# Single substitutions in a nanobody designed against a divalent cation tolerance protein

The target is the divalent cation tolerance protein from Erythrobacteraceae.

Target sequence: MSAMVYCPFPDHEAARRASNTLLDKKLIACANIIGETESIYDWKGERSTDHEVAVLFKTSKERLNDTVGCLAQIHPYDTPAIIGWHCDVISEATGAWIEEVTLGS

Starting nanobody, numbered sequentially along the chain: EVQLVESGGGLVQPGGSLTLSCAASGFTFSDYVMAWYRQAPGKKRELVAFITSSGITDYMDSVKGRFTISRDNAKNSVYLQMNSLRAEDTAVYYCAAAESRYSRRSWGQGTLVTVSS

Structure prediction before any mutation:
């Protein structure tokens, strides 16, 4: 089965670097670099706004935990927002492709 | 409580070898992606190598082929074998742990490696 990971980055270069590392290690099948996003959040009692680059990663259920953990190590932030979830439904061809890339089957 | 304790740092001549160790406790070690970082004086802390729970590894370019990261889940330990050391490898080395559920890094206190030229 497949999984997705959402993670924003400070810029395109960071997003691209992380995406390539994960692809090289077969932890993901694809990174969709969606583009610039405005992030509004509370941190240490203060409302802040940042500009970030959002990425969606496609991976297998088996690789999900390692993908999130790897992102936590390679991400330029000390406390990056990395959110993963399982896919309830996926087309057969997409699921097979993700498994082939990440699991070698 | 997550605890990471590094050891094995010291003074070594260029071309020499060292093995760093990190003993971990207070968490389910086998679930974590473990990493080594280093910080040279006046520089930002940089990722040196990581190893996933399933054993997938990667290295920064400047250490590839010289350093090897490994883990022993039975001993809750991660290691960094450093060969062919250069003056530029001089830094405080930190062990780090990242859990997938919360995307948090936990850090050790660091161990100093000095490569004197």
């Amino acid at each position: 089965m497949s999984a997705m990971v959402y993670c924003p980055f400070p810029d395109h270069e960071a997003a691209r670097r992380a995406s390539n590392t994960l692809l090289d290690k077969k932890l993901i099948a694809c990174a969709n670099i969606i583009g610039e996003t405005e992030s509004i959040y509370d941190w240490k009692g203060e409302r802040s706004t940042d500009h970030e680059v959002a990425v969606l990663f496609k991976t297998s259920k088996e690789r999900l935990n390692d993908t999130v953990g790897c992102l936590a190590q390679i991400h330029p932030y000390d406390t990056p927002a990395i959110i993963g979830w399982h896919c309830d439904v996926i087309s057969e061809a997409t699921g097979a492709w993700i498994e082939e890339v990440t699991l070698g089957s | 409580e997550v605890q990471l304790v590094e050891s094995g740092g010291g003074l070594v001549q260029p071309g020499g070898s060292l093995t760093l160790s990190c003993a971990a406790s207070g968490f389910t070690f086998s679930d974590y992606v473990m990493a080594w970082y280093r910080q040279a004086p006046g520089k930002k802390r940089e990722l040196v190598a990581f190893i996933t729970s399933s054993g997938i590894t990667d290295y920064m370019d400047s250490v590839k082929g010289r350093f090897t990261i490994s883990r022993d889940n039975a001993k809750n330990s991660v290691y960094l074998q450093m060969n062919s050391l250069r003056a530029e490898d001089t830094a405080v080395y930190y062990c780090a742990a990242a859990e997938s559920r919360y995307s948090r890094r936990s850090w050790g206190q660091g161990t100093l490696v000095t490569v004197s030229s």

All structures described here, and all gains, losses and neutral effects, are computational estimates rather than measurements.

(1) The first candidate substitutes S to H at position 54, in CDR2, where the serine hydrogen-bonds to target D66 through both its backbone and its side chain. Relative to the starting design, this candidate is predicted to bind about the same. H54 keeps both kinds of hydrogen bond and also rests against D66. Histidine seems able to take over the polar role of serine, with little benefit from its extra surface. The starting design remains the current lead.

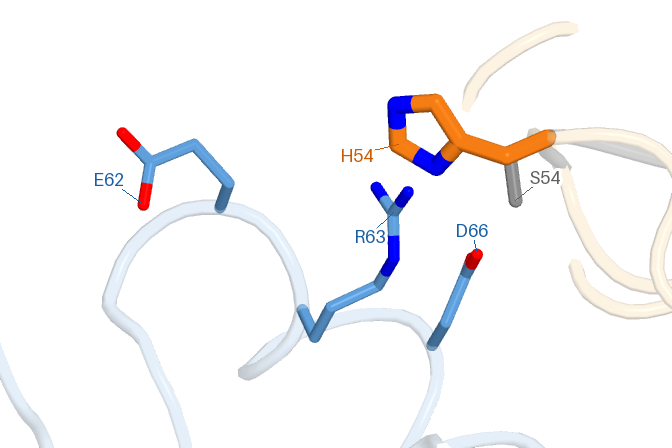
S to H at position 54, with the old side chain in gray, the new one in orange, and target E62, R63 and D66 in blue. Dashes in these pictures mark polar contacts in a single prediction; a bond that most other predictions lack is treated as absent in the text.

(2) The next substitution is V to P at position 33, in CDR1. The valine lies against target G69 and Q73, and its backbone hydrogen-bonds to Q73. The computed effect on binding, judged against the current lead, is a large reduction. No reliable bound structure emerges. Proline lacks an amide hydrogen and restricts the backbone, either of which could disrupt the bond to Q73. V33 is kept.

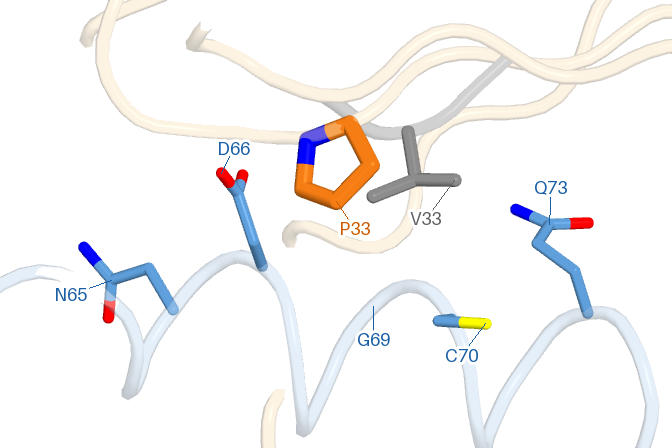
V to P at position 33, with target G69, C70 and Q73.

(3) In CDR3, S to V at position 103 replaces a serine that touches target I82. If this substitution is engineered into the binder, the target is expected to find it an essentially unchanged partner. V103 contacts target A72 as well as I82, while binder R105 loses its packing against A72. The gain and the loss may cancel, and the valine is not carried forward.

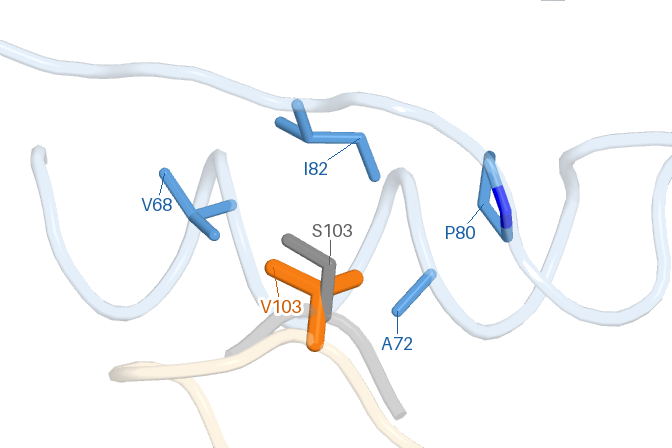
S to V at position 103, with target V68, A72, P80 and I82.

(4) This candidate carries R to L at position 105, in CDR3. The arginine hydrogen-bonds to the target backbone at A72 and Y77, lies against A72 and Q73, and forms a salt bridge with D78. The predicted effect on binding is strongly negative, and the candidate cannot be placed on the target with confidence. Leucine is shorter and uncharged, and its side chain cannot donate hydrogen bonds, so the loss of these polar links is the likely cause. R105 stays.

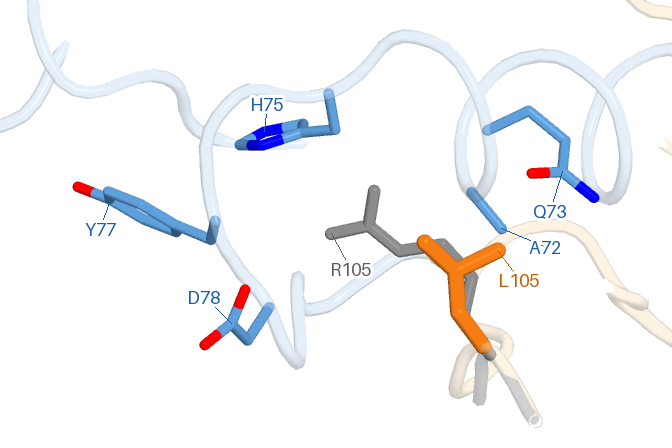
R to L at position 105, superimposed on the earlier design's pose, with target A72, Q73, Y77 and D78.

(5) In CDR2, binder I56 sits against target K25 and L27. Consider I to F at position 56, which is predicted to worsen binding greatly. The modelled complex is too uncertain to assign new contacts. Both side chains are hydrophobic, so shape is the more plausible explanation: a broad, rigid ring may not fit where isoleucine meets the leucine and the hydrocarbon stem of the lysine. The current lead is unchanged.

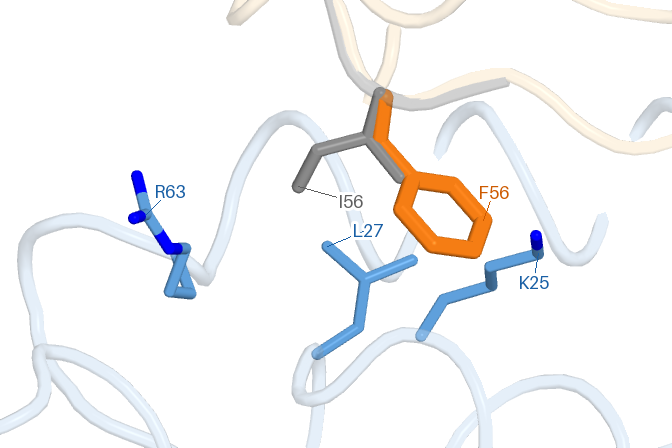
I to F at position 56, superimposed on the earlier design's pose, with target K25, L27 and R63.

(6) Binder T52, also in CDR2, presses against target D66 and hydrogen-bonds to it. Here T to I at position 52 is evaluated, and the result is modelled as a much looser binder than the current lead. It has no dependable bound arrangement. Isoleucine keeps the branching of threonine but adds bulk and lacks the hydroxyl, which would probably leave a nonpolar group crowding the aspartate's charge. The substitution is set aside.

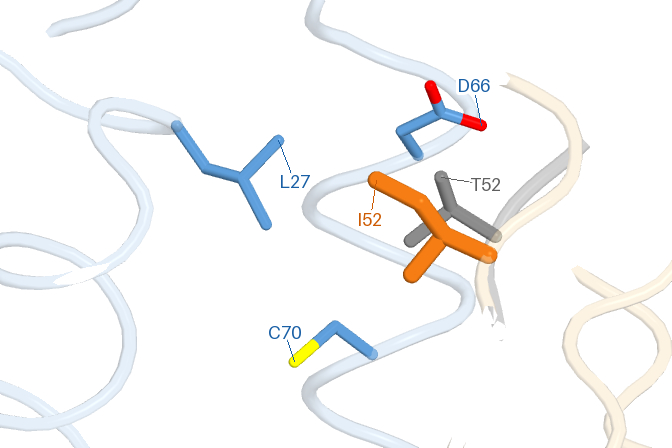
T to I at position 52, with target L27, D66 and C70.

(7) In the framework, A to Y at position 35 replaces an alanine in contact with target Q73. Relative to the current lead, the candidate is predicted to bind far worse, and its position on the target is unresolved. Binder V33, Y37, A98 and R105 also gather around Q73, so there is probably no room for a tyrosine ring. A35 is retained.

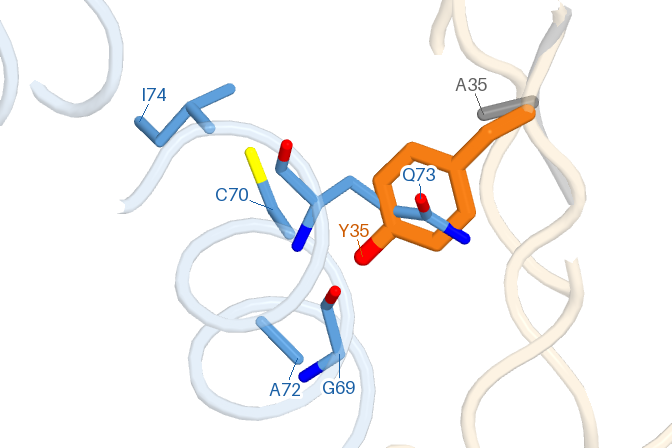
A to Y at position 35, superimposed on the earlier design's pose, with target G69, C70, Q73 and I74.

(8) The next candidate has S to Y at position 100, in CDR3. The serine hydrogen-bonds to target N65 and touches both N65 and V68. The computed effect on binding, judged against the current lead, is an improvement. Y100 meets the same residues without the hydrogen bond. Elsewhere, binder S103 loses contact with target I82, and binder R105 no longer bonds to the backbone of target A72. The ring may cover this helical surface well enough to outweigh those losses, although the contacts alone do not establish this. The candidate becomes the current lead.

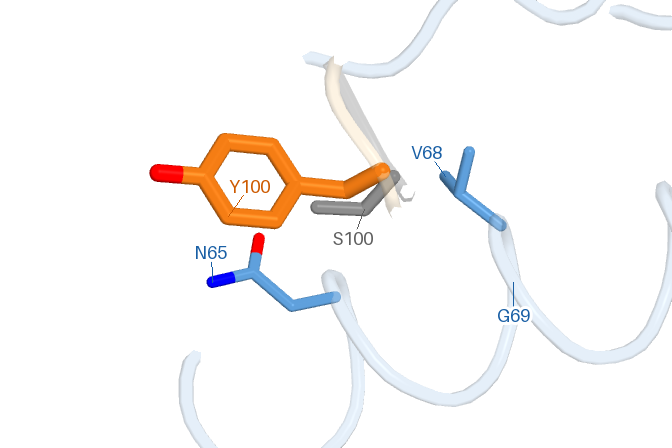
S to Y at position 100, with target N65, V68 and G69.

(9) In CDR2, S to T at position 53 alters a serine whose backbone and side chain both hydrogen-bond to target D66. With this substitution built in, the target is expected to find the binder about as tight a partner as before. T53 preserves that bonding, presumably because it retains a hydroxyl, while a contact that the current lead makes between binder I56 and target R63 disappears. The substitution is not taken into the lead.

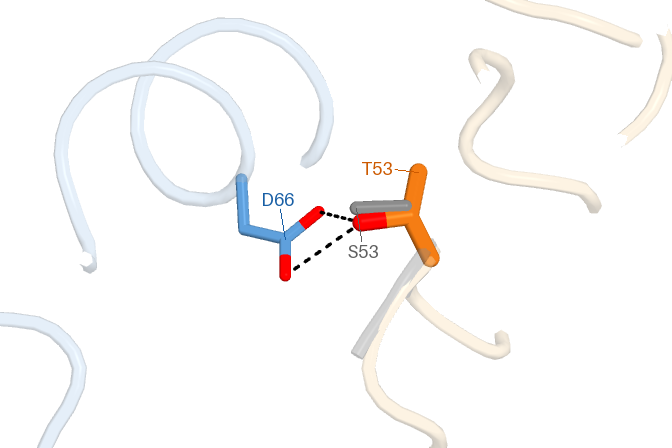
S to T at position 53, with target D66.

(10) The substitution T to A at position 52 shortens the threonine that touches and hydrogen-bonds to target D66. Its predicted effect on binding is negative. A52 still touches D66 but makes no hydrogen bond. Binder F50 also loses contact with target T21, and binder I56 with target R63. Taken with the isoleucine result, this suggests that the hydroxyl matters and may help to seat the surrounding CDR2 residues. T52 is kept.

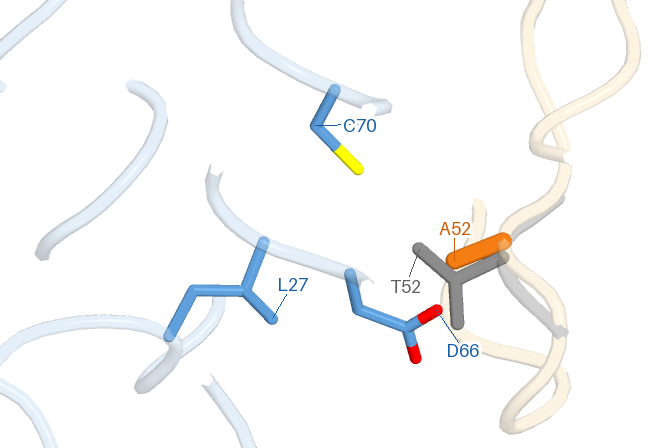
T to A at position 52, with target L27, D66 and C70.

(11) The same threonine, with its packing and hydrogen bond to target D66, is varied again. Consider T to Y at position 52, which is computed to weaken binding severely. No trustworthy complex is obtained. Tyrosine has a hydroxyl, but carries it at the far end of a large ring, probably beyond the point where it could serve D66. The position appears to need small size and polarity together, and the current lead stands.

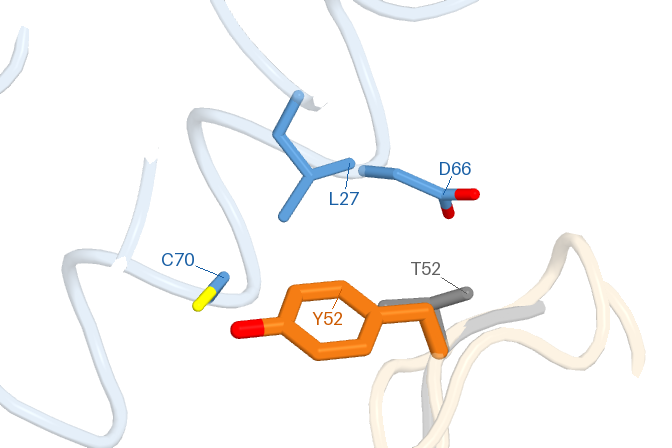
T to Y at position 52, superimposed on the earlier design's pose, with target L27, D66 and C70.

(12) Binder E99, in CDR3, has no consistent contact with the target. The substitution under evaluation is E to S at position 99, and the result is predicted to be a tighter binder than the current lead. S99 only grazes target G69, but a backbone hydrogen bond appears between binder A96 and target Q73. The benefit may therefore be indirect, with removal of a long, charged side chain letting the loop settle against the helix. This candidate, carrying S99 and Y100, becomes the current lead.

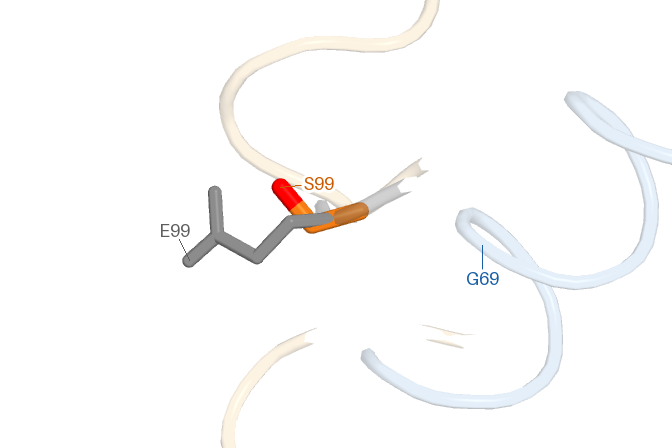
E to S at position 99, with target G69.

(13) The next substitution is I to W at position 56, where the isoleucine now contacts target K25, L27 and R63. Relative to the current lead, the candidate is expected to bind far worse. It yields no convincing bound structure. Tryptophan thus behaves like phenylalanine, supporting the inference that this patch accommodates a compact aliphatic group better than an aromatic ring. I56 stays.

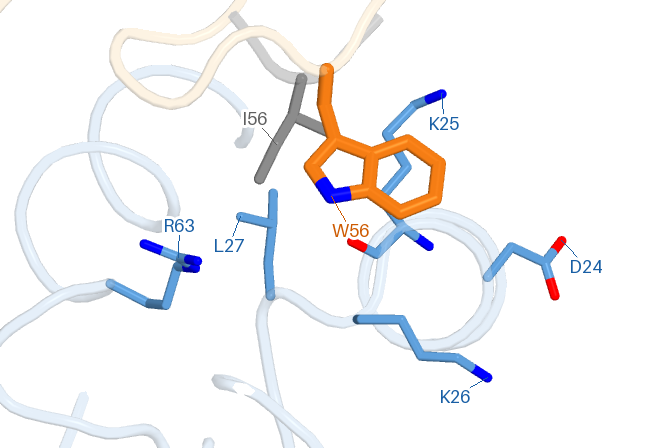
I to W at position 56, with target K25, L27 and R63.

(14) R to L at position 105 is now tested in the lead carrying S99 and Y100. Here the arginine hydrogen-bonds to the target backbone at Q73 and Y77 and rests against Q73. The modelled effect on binding, judged against the current lead, is a large reduction, again without a reliable complex. Since the arginine shows no salt bridge to target D78 in this lead, its reach and its bonding to the backbone probably matter in their own right. R105 is retained.

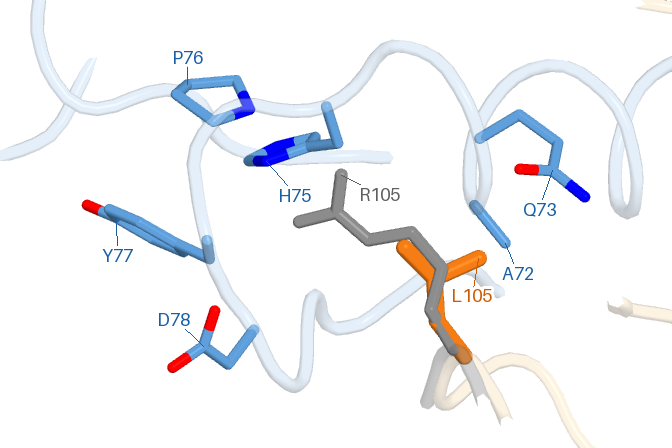
R to L at position 105, with target Q73, H75, Y77 and D78.

(15) This candidate carries S to T at position 103, where the serine now hydrogen-bonds to the backbone of target P80. If the substitution is engineered into the binder, the target is predicted to find it a tighter partner. T103 gives up that bond and nestles against target A72 and I82. Binder A98 loses contact with A72, and binder R105 loses its bond to the backbone of target Q73. The added methyl group plausibly suits this nonpolar patch. Valine, however, reaches the same residues without benefit in the starting design, so the gain may depend on the hydroxyl or on the altered loop. The candidate becomes the current lead.

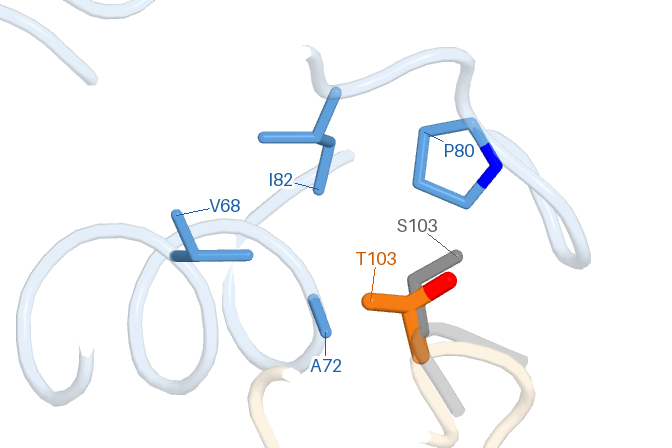
S to T at position 103, with target V68, A72, P80 and I82.

(16) S to T at position 53 is next examined alongside S99, Y100 and T103. The serine still hydrogen-bonds to target D66 through backbone and side chain. The computed effect on binding is positive. T53 keeps this bonding and now also packs against D66, while binder V33 loses a contact with target C70. The added packing, absent when the same substitution is neutral in candidate 9, may account for the difference and suggests that its value depends on the rest of the binder. T53 joins the current lead.

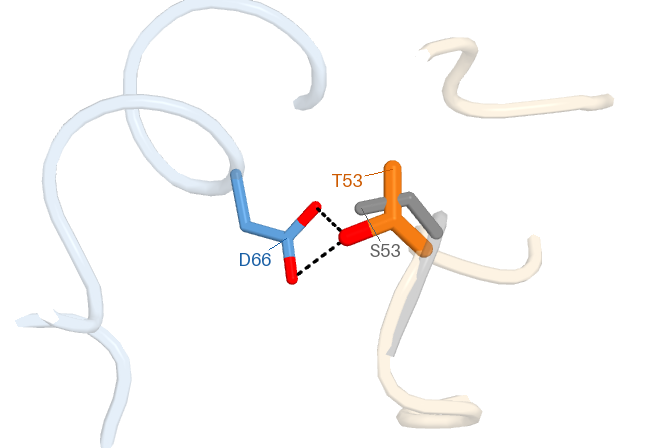
S to T at position 53, beside target D66.

(17) Binder Y100 lies against target N65 and V68. Consider Y to I at position 100, which is predicted to worsen binding greatly. I100 touches the same residues, and both it and binder D31 gain backbone hydrogen bonds to N65, while binder V33 stops packing against target Q73. These contacts do not readily explain so large a loss. A branched side chain may fit the helix less well than a flat ring and shift the neighbouring CDR1. Y100 is kept.

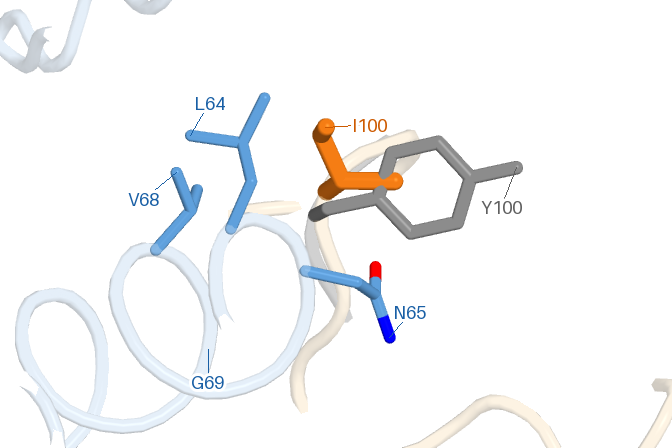
Y to I at position 100, with target L64, N65, V68 and G69.

The best design overall is candidate 16, which is predicted to bind far better than the start and has a confidently modelled interface. It combines S to T at position 53, E to S at position 99, S to Y at position 100 and S to T at position 103.

Final sequence: EVQLVESGGGLVQPGGSLTLSCAASGFTFSDYVMAWYRQAPGKKRELVAFITTSGITDYMDSVKGRFTISRDNAKNSVYLQMNSLRAEDTAVYYCAAASYRYTRRSWGQGTLVTVSS

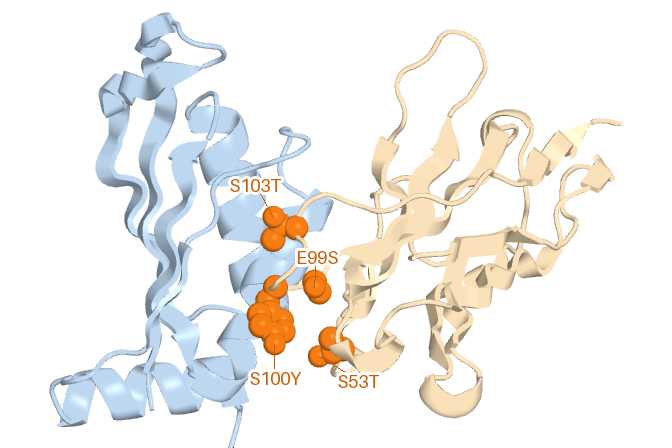
The whole final complex, with the target in pale blue, the binder in pale orange, and the side chains that differ from the start as orange spheres.

The predictions favor a binder organized around target D66 and Q73. At D66, they favor small hydroxyl-bearing residues at binder positions 52 to 54, with threonine at 52, threonine at 53 once CDR3 carries its substitutions, and histidine tolerated in place of serine at 54. Target Q73 is held by binder V33, A35, Y37 and R105. Binder L47 and F50 cover target I74, and binder T57 and D58 make polar contacts with target K25, although these positions, like Y37, are untested. The patch at target K25 and L27 appears to prefer an aliphatic isoleucine at binder position 56.

In CDR3, the predictions favor a small, uncharged serine at 99, an aromatic tyrosine at 100 over target N65 and V68, threonine at 103 against target A72 and I82, and a long, positively charged arginine at 105 reaching toward target D78. They disfavor proline at 33, a bulky ring at 35 or 56, added bulk or loss of the hydroxyl at 52, isoleucine at 100 and leucine at 105.